# Nanobody mutants against a Bacillus DUF1292 protein

The target was a DUF1292 domain-containing protein from Bacillus.

Target sequence: MKFYEVNEPYYALIKAKNDENAMTIYTDVVADDDGGLSEEITEVTEAYATIIYSRVNGEDNNVIPVKEVLEHLTNEEEMVLVIDGSLL

Starting nanobody, numbered sequentially: QLQLVESGGGLVQPGGSLRLSCEASGFTFSINNFGWYRQAPGKQRELVAYILTEYQKGYADSVKGRFTISRDNAKNTVYLQMNSLRPEDTAIYYCAKIKFGSSGGLLEYWGKGTPVTVSS

This is the structural model for those sequences.
Amino acid sequence: MKFYEVNEPYYALIKAKNDENAMTIYTDVVADDDGGLSEEITEVTEAYATIIYSRVNGEDNNVIPVKEVLEHLTNEEEMVLVIDGSLL
Amino acid sequence: QLQLVESGGGLVQPGGSLRLSCEASGFTFSINNFGWYRQAPGKQRELVAYILTEYQKGYADSVKGRFTISRDNAKNTVYLQMNSLRPEDTAIYYCAKIKFGSSGGLLEYWGKGTPVTVSS
């Protein structure tokens, strides 16, 4: 499992099998491709992804438990770890 | 094909509670983001709560502390727990699958809605 970061137009950190899957997940889940997604998507290390994900605040006032961060980073499921955006 | 089906609405007295459910099918539930919207008669539809990923949640000021959004990936279901209900909460409540649009704003894929009436 690999880790991918997209900075624009909306930030996302994605765990996926490959870059093709990561782009599909981004456009299905995060945001439409503005024509630059293939140039914006960057593979990052697991160490980098772990640090970014561990800084996400969970349900109001709480960080994600360490065991859950590690489970999500190491399991074989594709997922979006972080989306940066305020809806309200 | 994508379906969102809301349930759990009804008539309740002020101060009461309801739990809304939204069952999803036709797409991979666990990786997607959801919101609850409401539309009162004569008003615009408004986002009241959202859940991005499993941990990033938010609420409209008018419902903070009273409403809780949650999800159960095993049941492909999103919930809205509504406590301390007020007459102003009377509306049709809609579940939506959400993502950002390429030029800003949100793209929403709506459910059918479930009506909630709060009245003495």

All structures and binding effects described here were computed, and none was measured experimentally.

## 1. N33R

In the starting design, CDR1 residue N33 hydrogen-bonded to the backbone of target V29. With arginine there, predicted affinity rose, and the mutant became the baseline.

R33 lay against target I83 and L87 and bonded to the backbone of D84. Its length probably let it cover hydrophobic surface while reaching a new polar partner. Elsewhere, binder Q56 gained a bond to the backbone of target L81, while binder K57 lost its salt bridge to target E59.

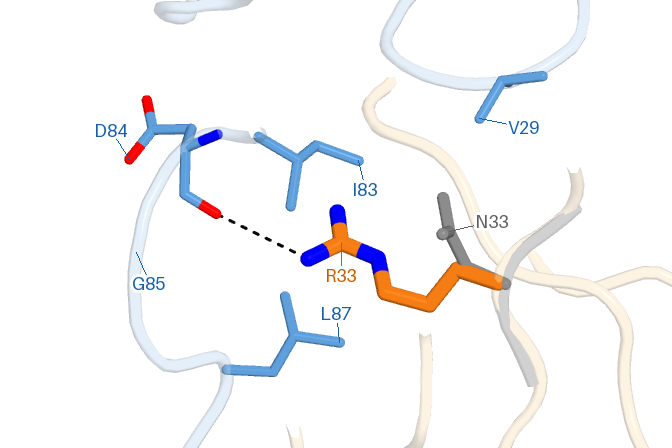
N33R near target V29, I83, D84 and L87, with the old side chain gray, the new one orange and target residues blue. Here and below, any dashes link polar atoms that lie close in one sampled model; the text follows the consensus of the predictions, so the two can differ.

## 2. G58I

G58 in CDR2 only grazed target E59 and L88. The isoleucine mutant underperformed in silico and was dropped.

I58 met target L88, but binder L47 lost target L87 and L88, and binder R33 lost its backbone bond. The added bulk may have displaced neighbours that already served this loop.

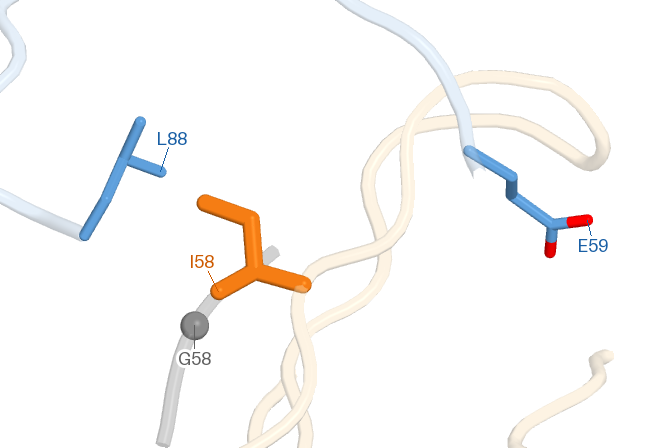
G58I beside target E59 and L88.

## 3. L107Y

CDR3 residue L107 had marginal contact with target D32. Tyrosine left the modelled interaction about the same, so the baseline stood.

Y107 found no consistent partner, suggesting that this position contributed little to the interface.

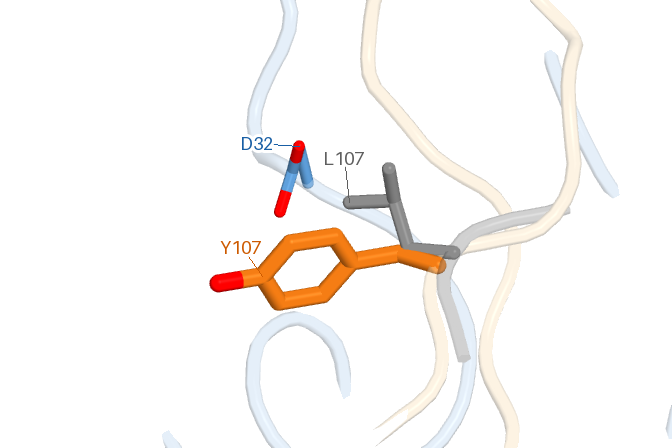
L107Y with target D32.

## 4. R33H

Binder R33 touched target I83 and L87 and bonded to the D84 backbone. Histidine was predicted to destabilize the complex, and arginine stayed.

H33 kept contact with target I83 but bonded to the V29 backbone, as asparagine had. Both shorter side chains seemed unable to reach the target loop carrying D84 and L87.

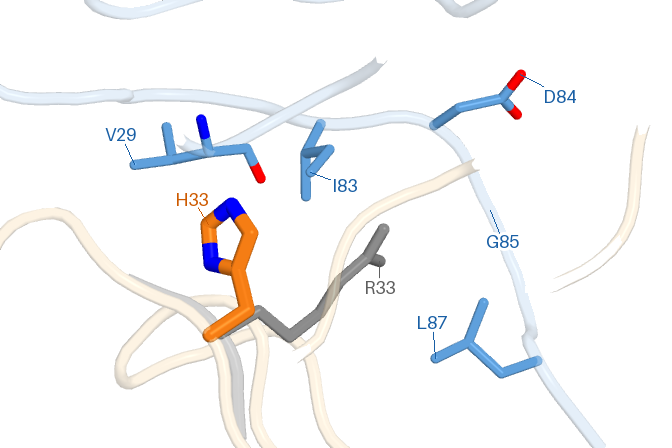
R33H among target V29, I83, D84 and L87.

## 5. N32V+Q56V

Binder N32 in CDR1 brushed target D28 and V29, while binder Q56 in CDR2 rested on target V56 and bonded to the L81 backbone. The double mutant was expected to be a much weaker binder and was discarded.

Both valines made only glancing contacts, and the L81 bond disappeared. Short, branched side chains may have fitted poorly here, but the two mutations' effects could not be separated.

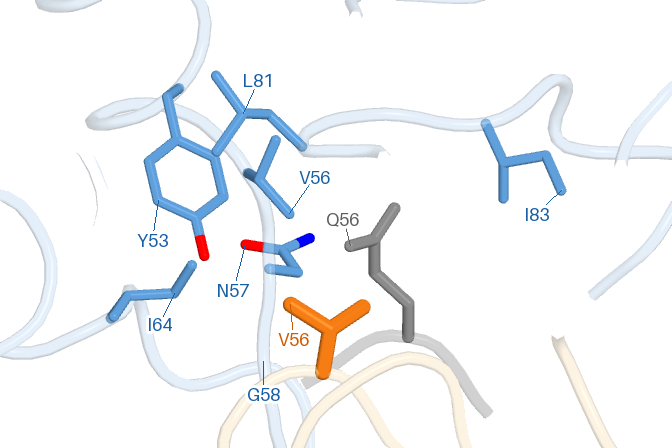
Q56V near target V56, G58, L81 and I83.

## 6. I31M+N32I

In CDR1, I31 leaned on target V29, and its neighbour N32 skimmed target D28 and V29. Predicted affinity held roughly level, and neither mutation was kept.

Binder M31 contacted target I25 and M79 instead, while binder I32 remained peripheral. One set of hydrophobic contacts had plausibly replaced another.

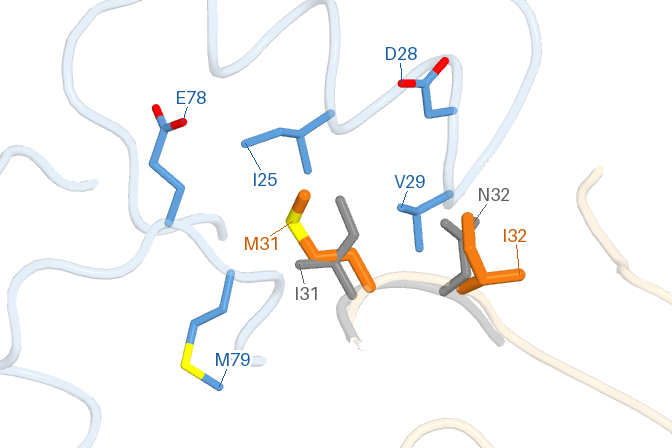
I31M+N32I with target I25, D28, V29 and M79.

## 7. K99R

K99 in CDR3 bonded to the backbone of target T27, touched V30 and formed a salt bridge with D32. The mutant performed much like the baseline in silico, so lysine remained.

R99 preserved the salt bridge and the V30 contact, and met target D28 while losing the T27 bond. Either positive side chain appeared adequate beside this acidic patch.

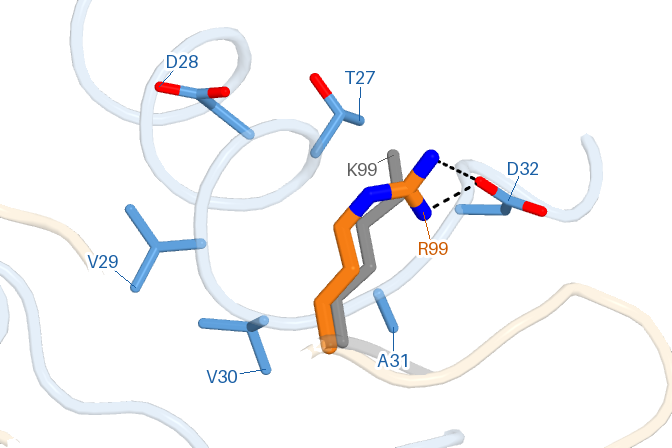
K99R alongside target T27, D28, V30 and D32.

## 8. L52S

L52 in CDR2 sat against I83 on a target strand. With serine, the modelled interaction got far weaker, and the mutation was rejected.

The nanobody could no longer be placed reliably on the target, so no new contacts could be assigned. A small polar side chain probably could not supply the hydrophobic contact that had helped anchor the complex.

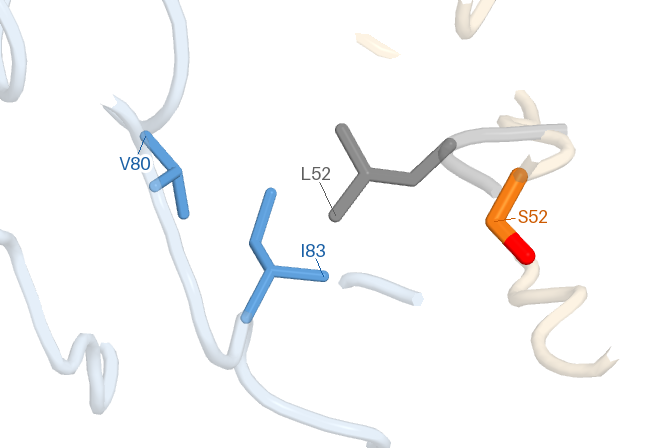
L52S near target V80 and I83.

## 9. Q56S

Binder Q56 contacted target V56 and hydrogen-bonded to the L81 backbone. The serine mutant was expected to bind about as well as the baseline, which stayed in place.

S56 had no lasting contact, and binder R33 lost its bond to target D84. The contacts did not explain this tolerance, but it suggested that losing the L81 bond alone had not caused the N32V+Q56V result.

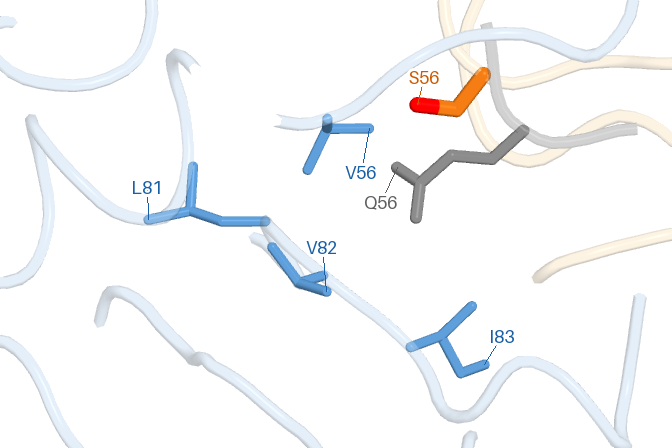
Q56S with target V56, L81 and I83.

## 10. Y55W

Y55 in CDR2 spread across target N62, V63, I64 and P65 and hydrogen-bonded to E68. Tryptophan made little difference to predicted affinity and was not adopted.

W55 retained these interactions except the one with N62. The site apparently accepted either aromatic side chain, each offering a flat face and a hydrogen-bond donor.

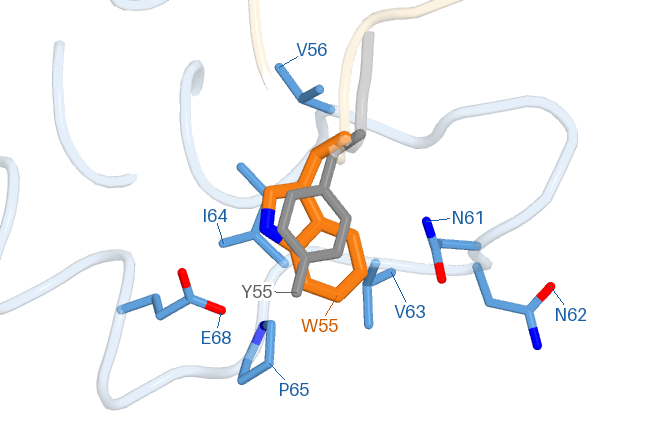
Y55W against target V63, I64, P65 and E68.

## 11. Y50F

CDR2 residue Y50 lay along target S86, L87 and L88 and bonded to the L87 backbone. Predicted affinity fell with phenylalanine, so tyrosine was retained.

F50 touched only target L88. Binder L47 and I98 also lost target L87, and binder R33 lost its backbone bond. The tyrosine hydroxyl may therefore have held this target loop in place for its neighbours.

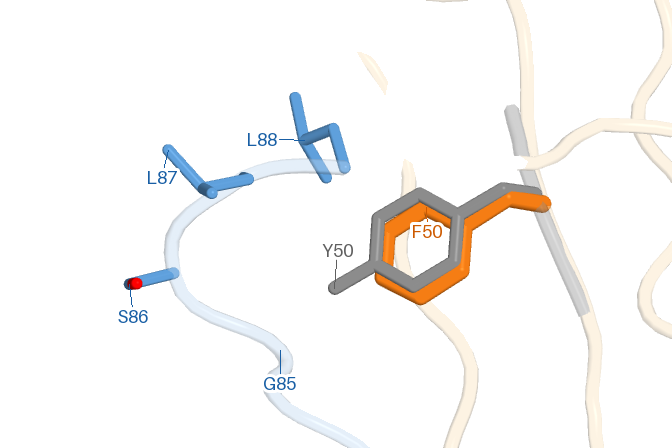
Y50F beside target S86, L87 and L88.

## 12. N32Q+F100I

Binder N32 scarcely reached target D28 and V29. F100 in CDR3 contacted target Y10, A31 and L87 and made backbone-to-backbone hydrogen bonds with V30 and D32. The pair outperformed the baseline in silico, and both mutations were carried forward with N33R.

The longer Q32 formed a hydrogen bond to target D28. I100 kept the backbone pairing and the contacts with target Y10 and A31. The gain could have come from the new bond, the more compact isoleucine or both.

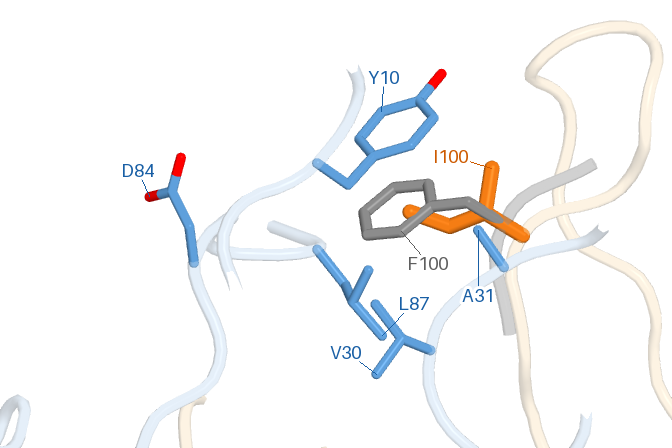
F100I among target Y10, V30, A31 and L87.

## 13. T28R

Binder T28 in CDR1 made only faint contact with target D28. Arginine was predicted to stabilize the complex and joined the baseline.

R28 formed a salt bridge with target E78, and reaching this acidic residue was the likely benefit. Binder I31 also picked up target I25. Binder R33, L47 and Y50 lost contact with target L87, with R33 meeting target L88 instead.

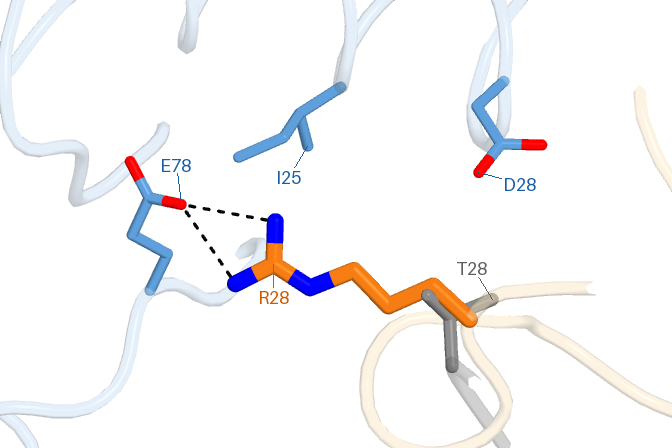
T28R with target I25, D28 and E78.

## 14. I100M

In the updated baseline, binder I100 touched target Y10, A31 and L87 and paired with the backbone of V30 and D32. Methionine weakened the modelled interaction and was set aside.

M100 preserved the pairing but lost target L87, while binder R33 and L106 lost target L88 and the bond to target D84 vanished. Hydrophobicity alone seemed insufficient, perhaps because flexible methionine supported this loop less well than isoleucine.

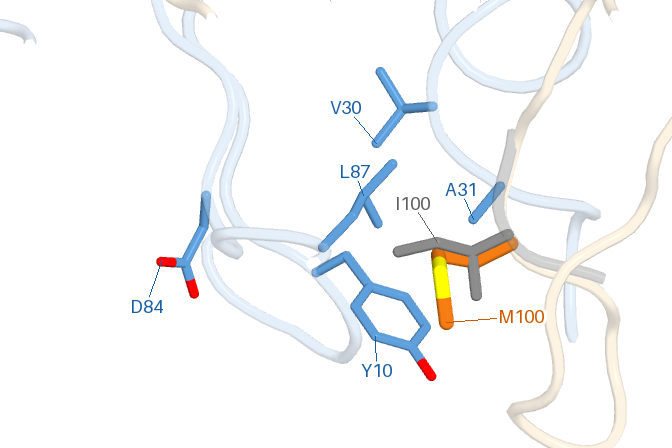
I100M near target Y10, A31, D84 and L87.

## 15. I31K

Binder I31 nestled against I25 and V29 on a target helix. Predicted affinity fell sharply with lysine, and the baseline was unchanged.

K31 merely brushed target V29, E77 and E78, and binder R28 lost its salt bridge to E78. Despite the nearby acids, a positive charge here probably sacrificed hydrophobic contact and disturbed an existing ion pair.

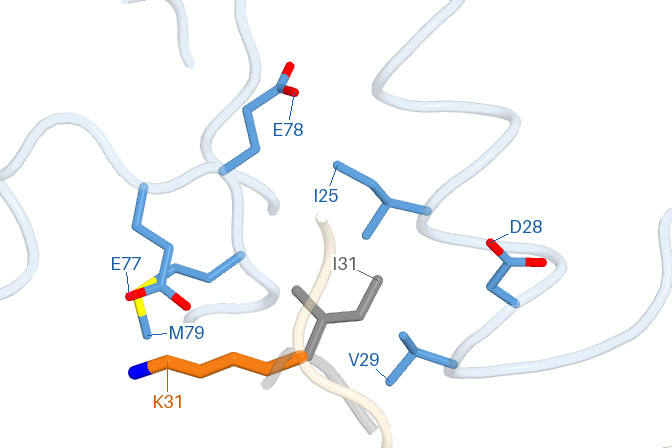
I31K with target I25, V29, E77 and E78.

## 16. L106V

L106 in CDR3 contacted target L87 and L88. The valine mutant was expected to be a weaker binder and was not kept.

V106 only just reached target L87, and binder G104 lost its backbone bond to target Y10. Other binder residues regained L87, but apparently did not compensate for the shorter side chain.

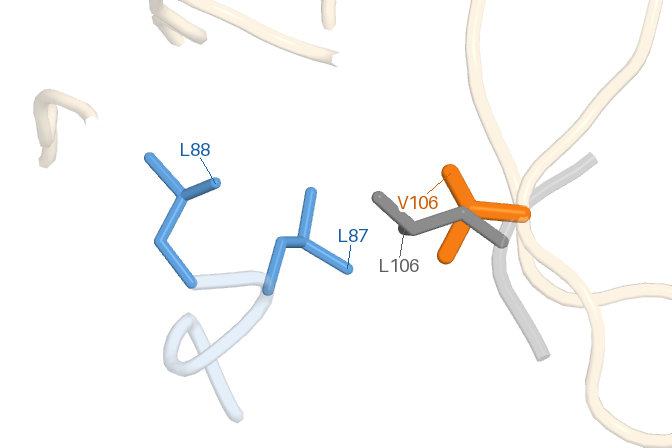
L106V beside target L87 and L88.

## 17. R33N

This mutation restored the starting residue in place of binder R33, which touched target I83 and L88 and bonded to the D84 backbone. It was predicted to destabilize the complex greatly, so arginine stayed.

N33 hardly touched target V29 and I83, and the nanobody shifted. Binder I100 lost its contact with target A31 and its backbone bond to D32. Arginine's reach thus seemed to help position the whole binder, including CDR3.

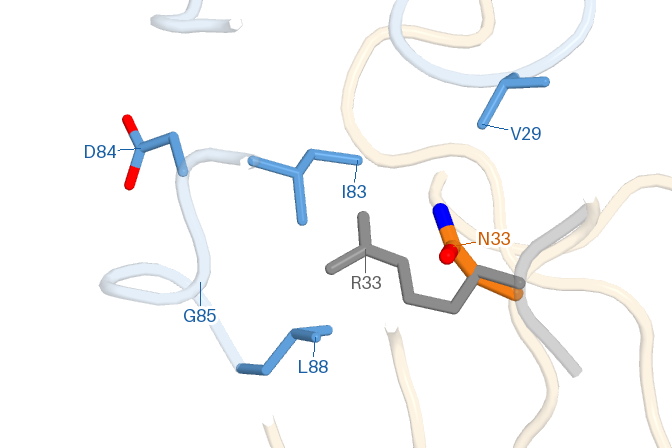
R33N among target V29, I83, D84 and L88.

## Final design and what the predictions favored

The best design was N33R+N32Q+F100I+T28R. It far outperformed the starting nanobody in silico, and its interface was predicted with confidence.

Final sequence: QLQLVESGGGLVQPGGSLRLSCEASGFRFSIQRFGWYRQAPGKQRELVAYILTEYQKGYADSVKGRFTISRDNAKNTVYLQMNSLRPEDTAIYYCAKIKIGSSGGLLEYWGKGTPVTVSS

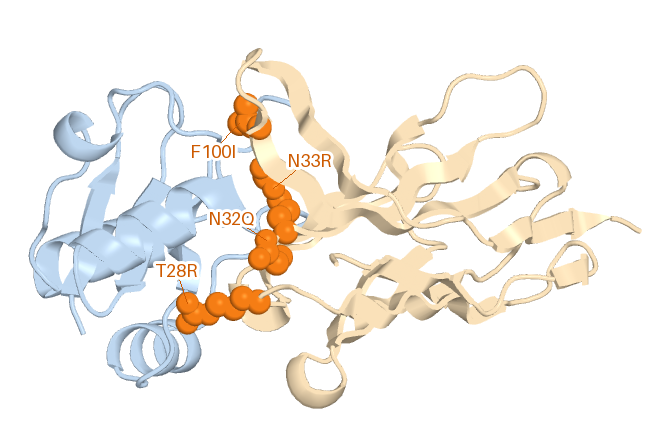
The final complex, with the target pale blue, the binder pale orange and side chains that differ from the start as orange spheres.

The predictions favored long, positive side chains at two CDR1 positions: R28 to pair with target E78, and R33 to cross target I83 and reach the D84 backbone. They also favored hydrophobic residues that filled their sites, with binder I31 on target I25 and V29, binder L52 on target I83, and binder L106 on target L87 and L88. Beside that same target loop, binder position 50 preferred tyrosine with its hydroxyl.

Binder Q32 and I100 were favored as a pair, the first bonding to target D28 and the second keeping CDR3's backbone pairing with target V30 and D32. Binder position 99 accepted lysine or arginine, and position 55 accepted tyrosine or tryptophan.

The binder changes to avoid, according to the predictions, were shorter side chains at 33 or 106, lysine at 31, serine at 52, phenylalanine at 50, isoleucine's bulk at 58, methionine at 100, and valines at 32 and 56 together.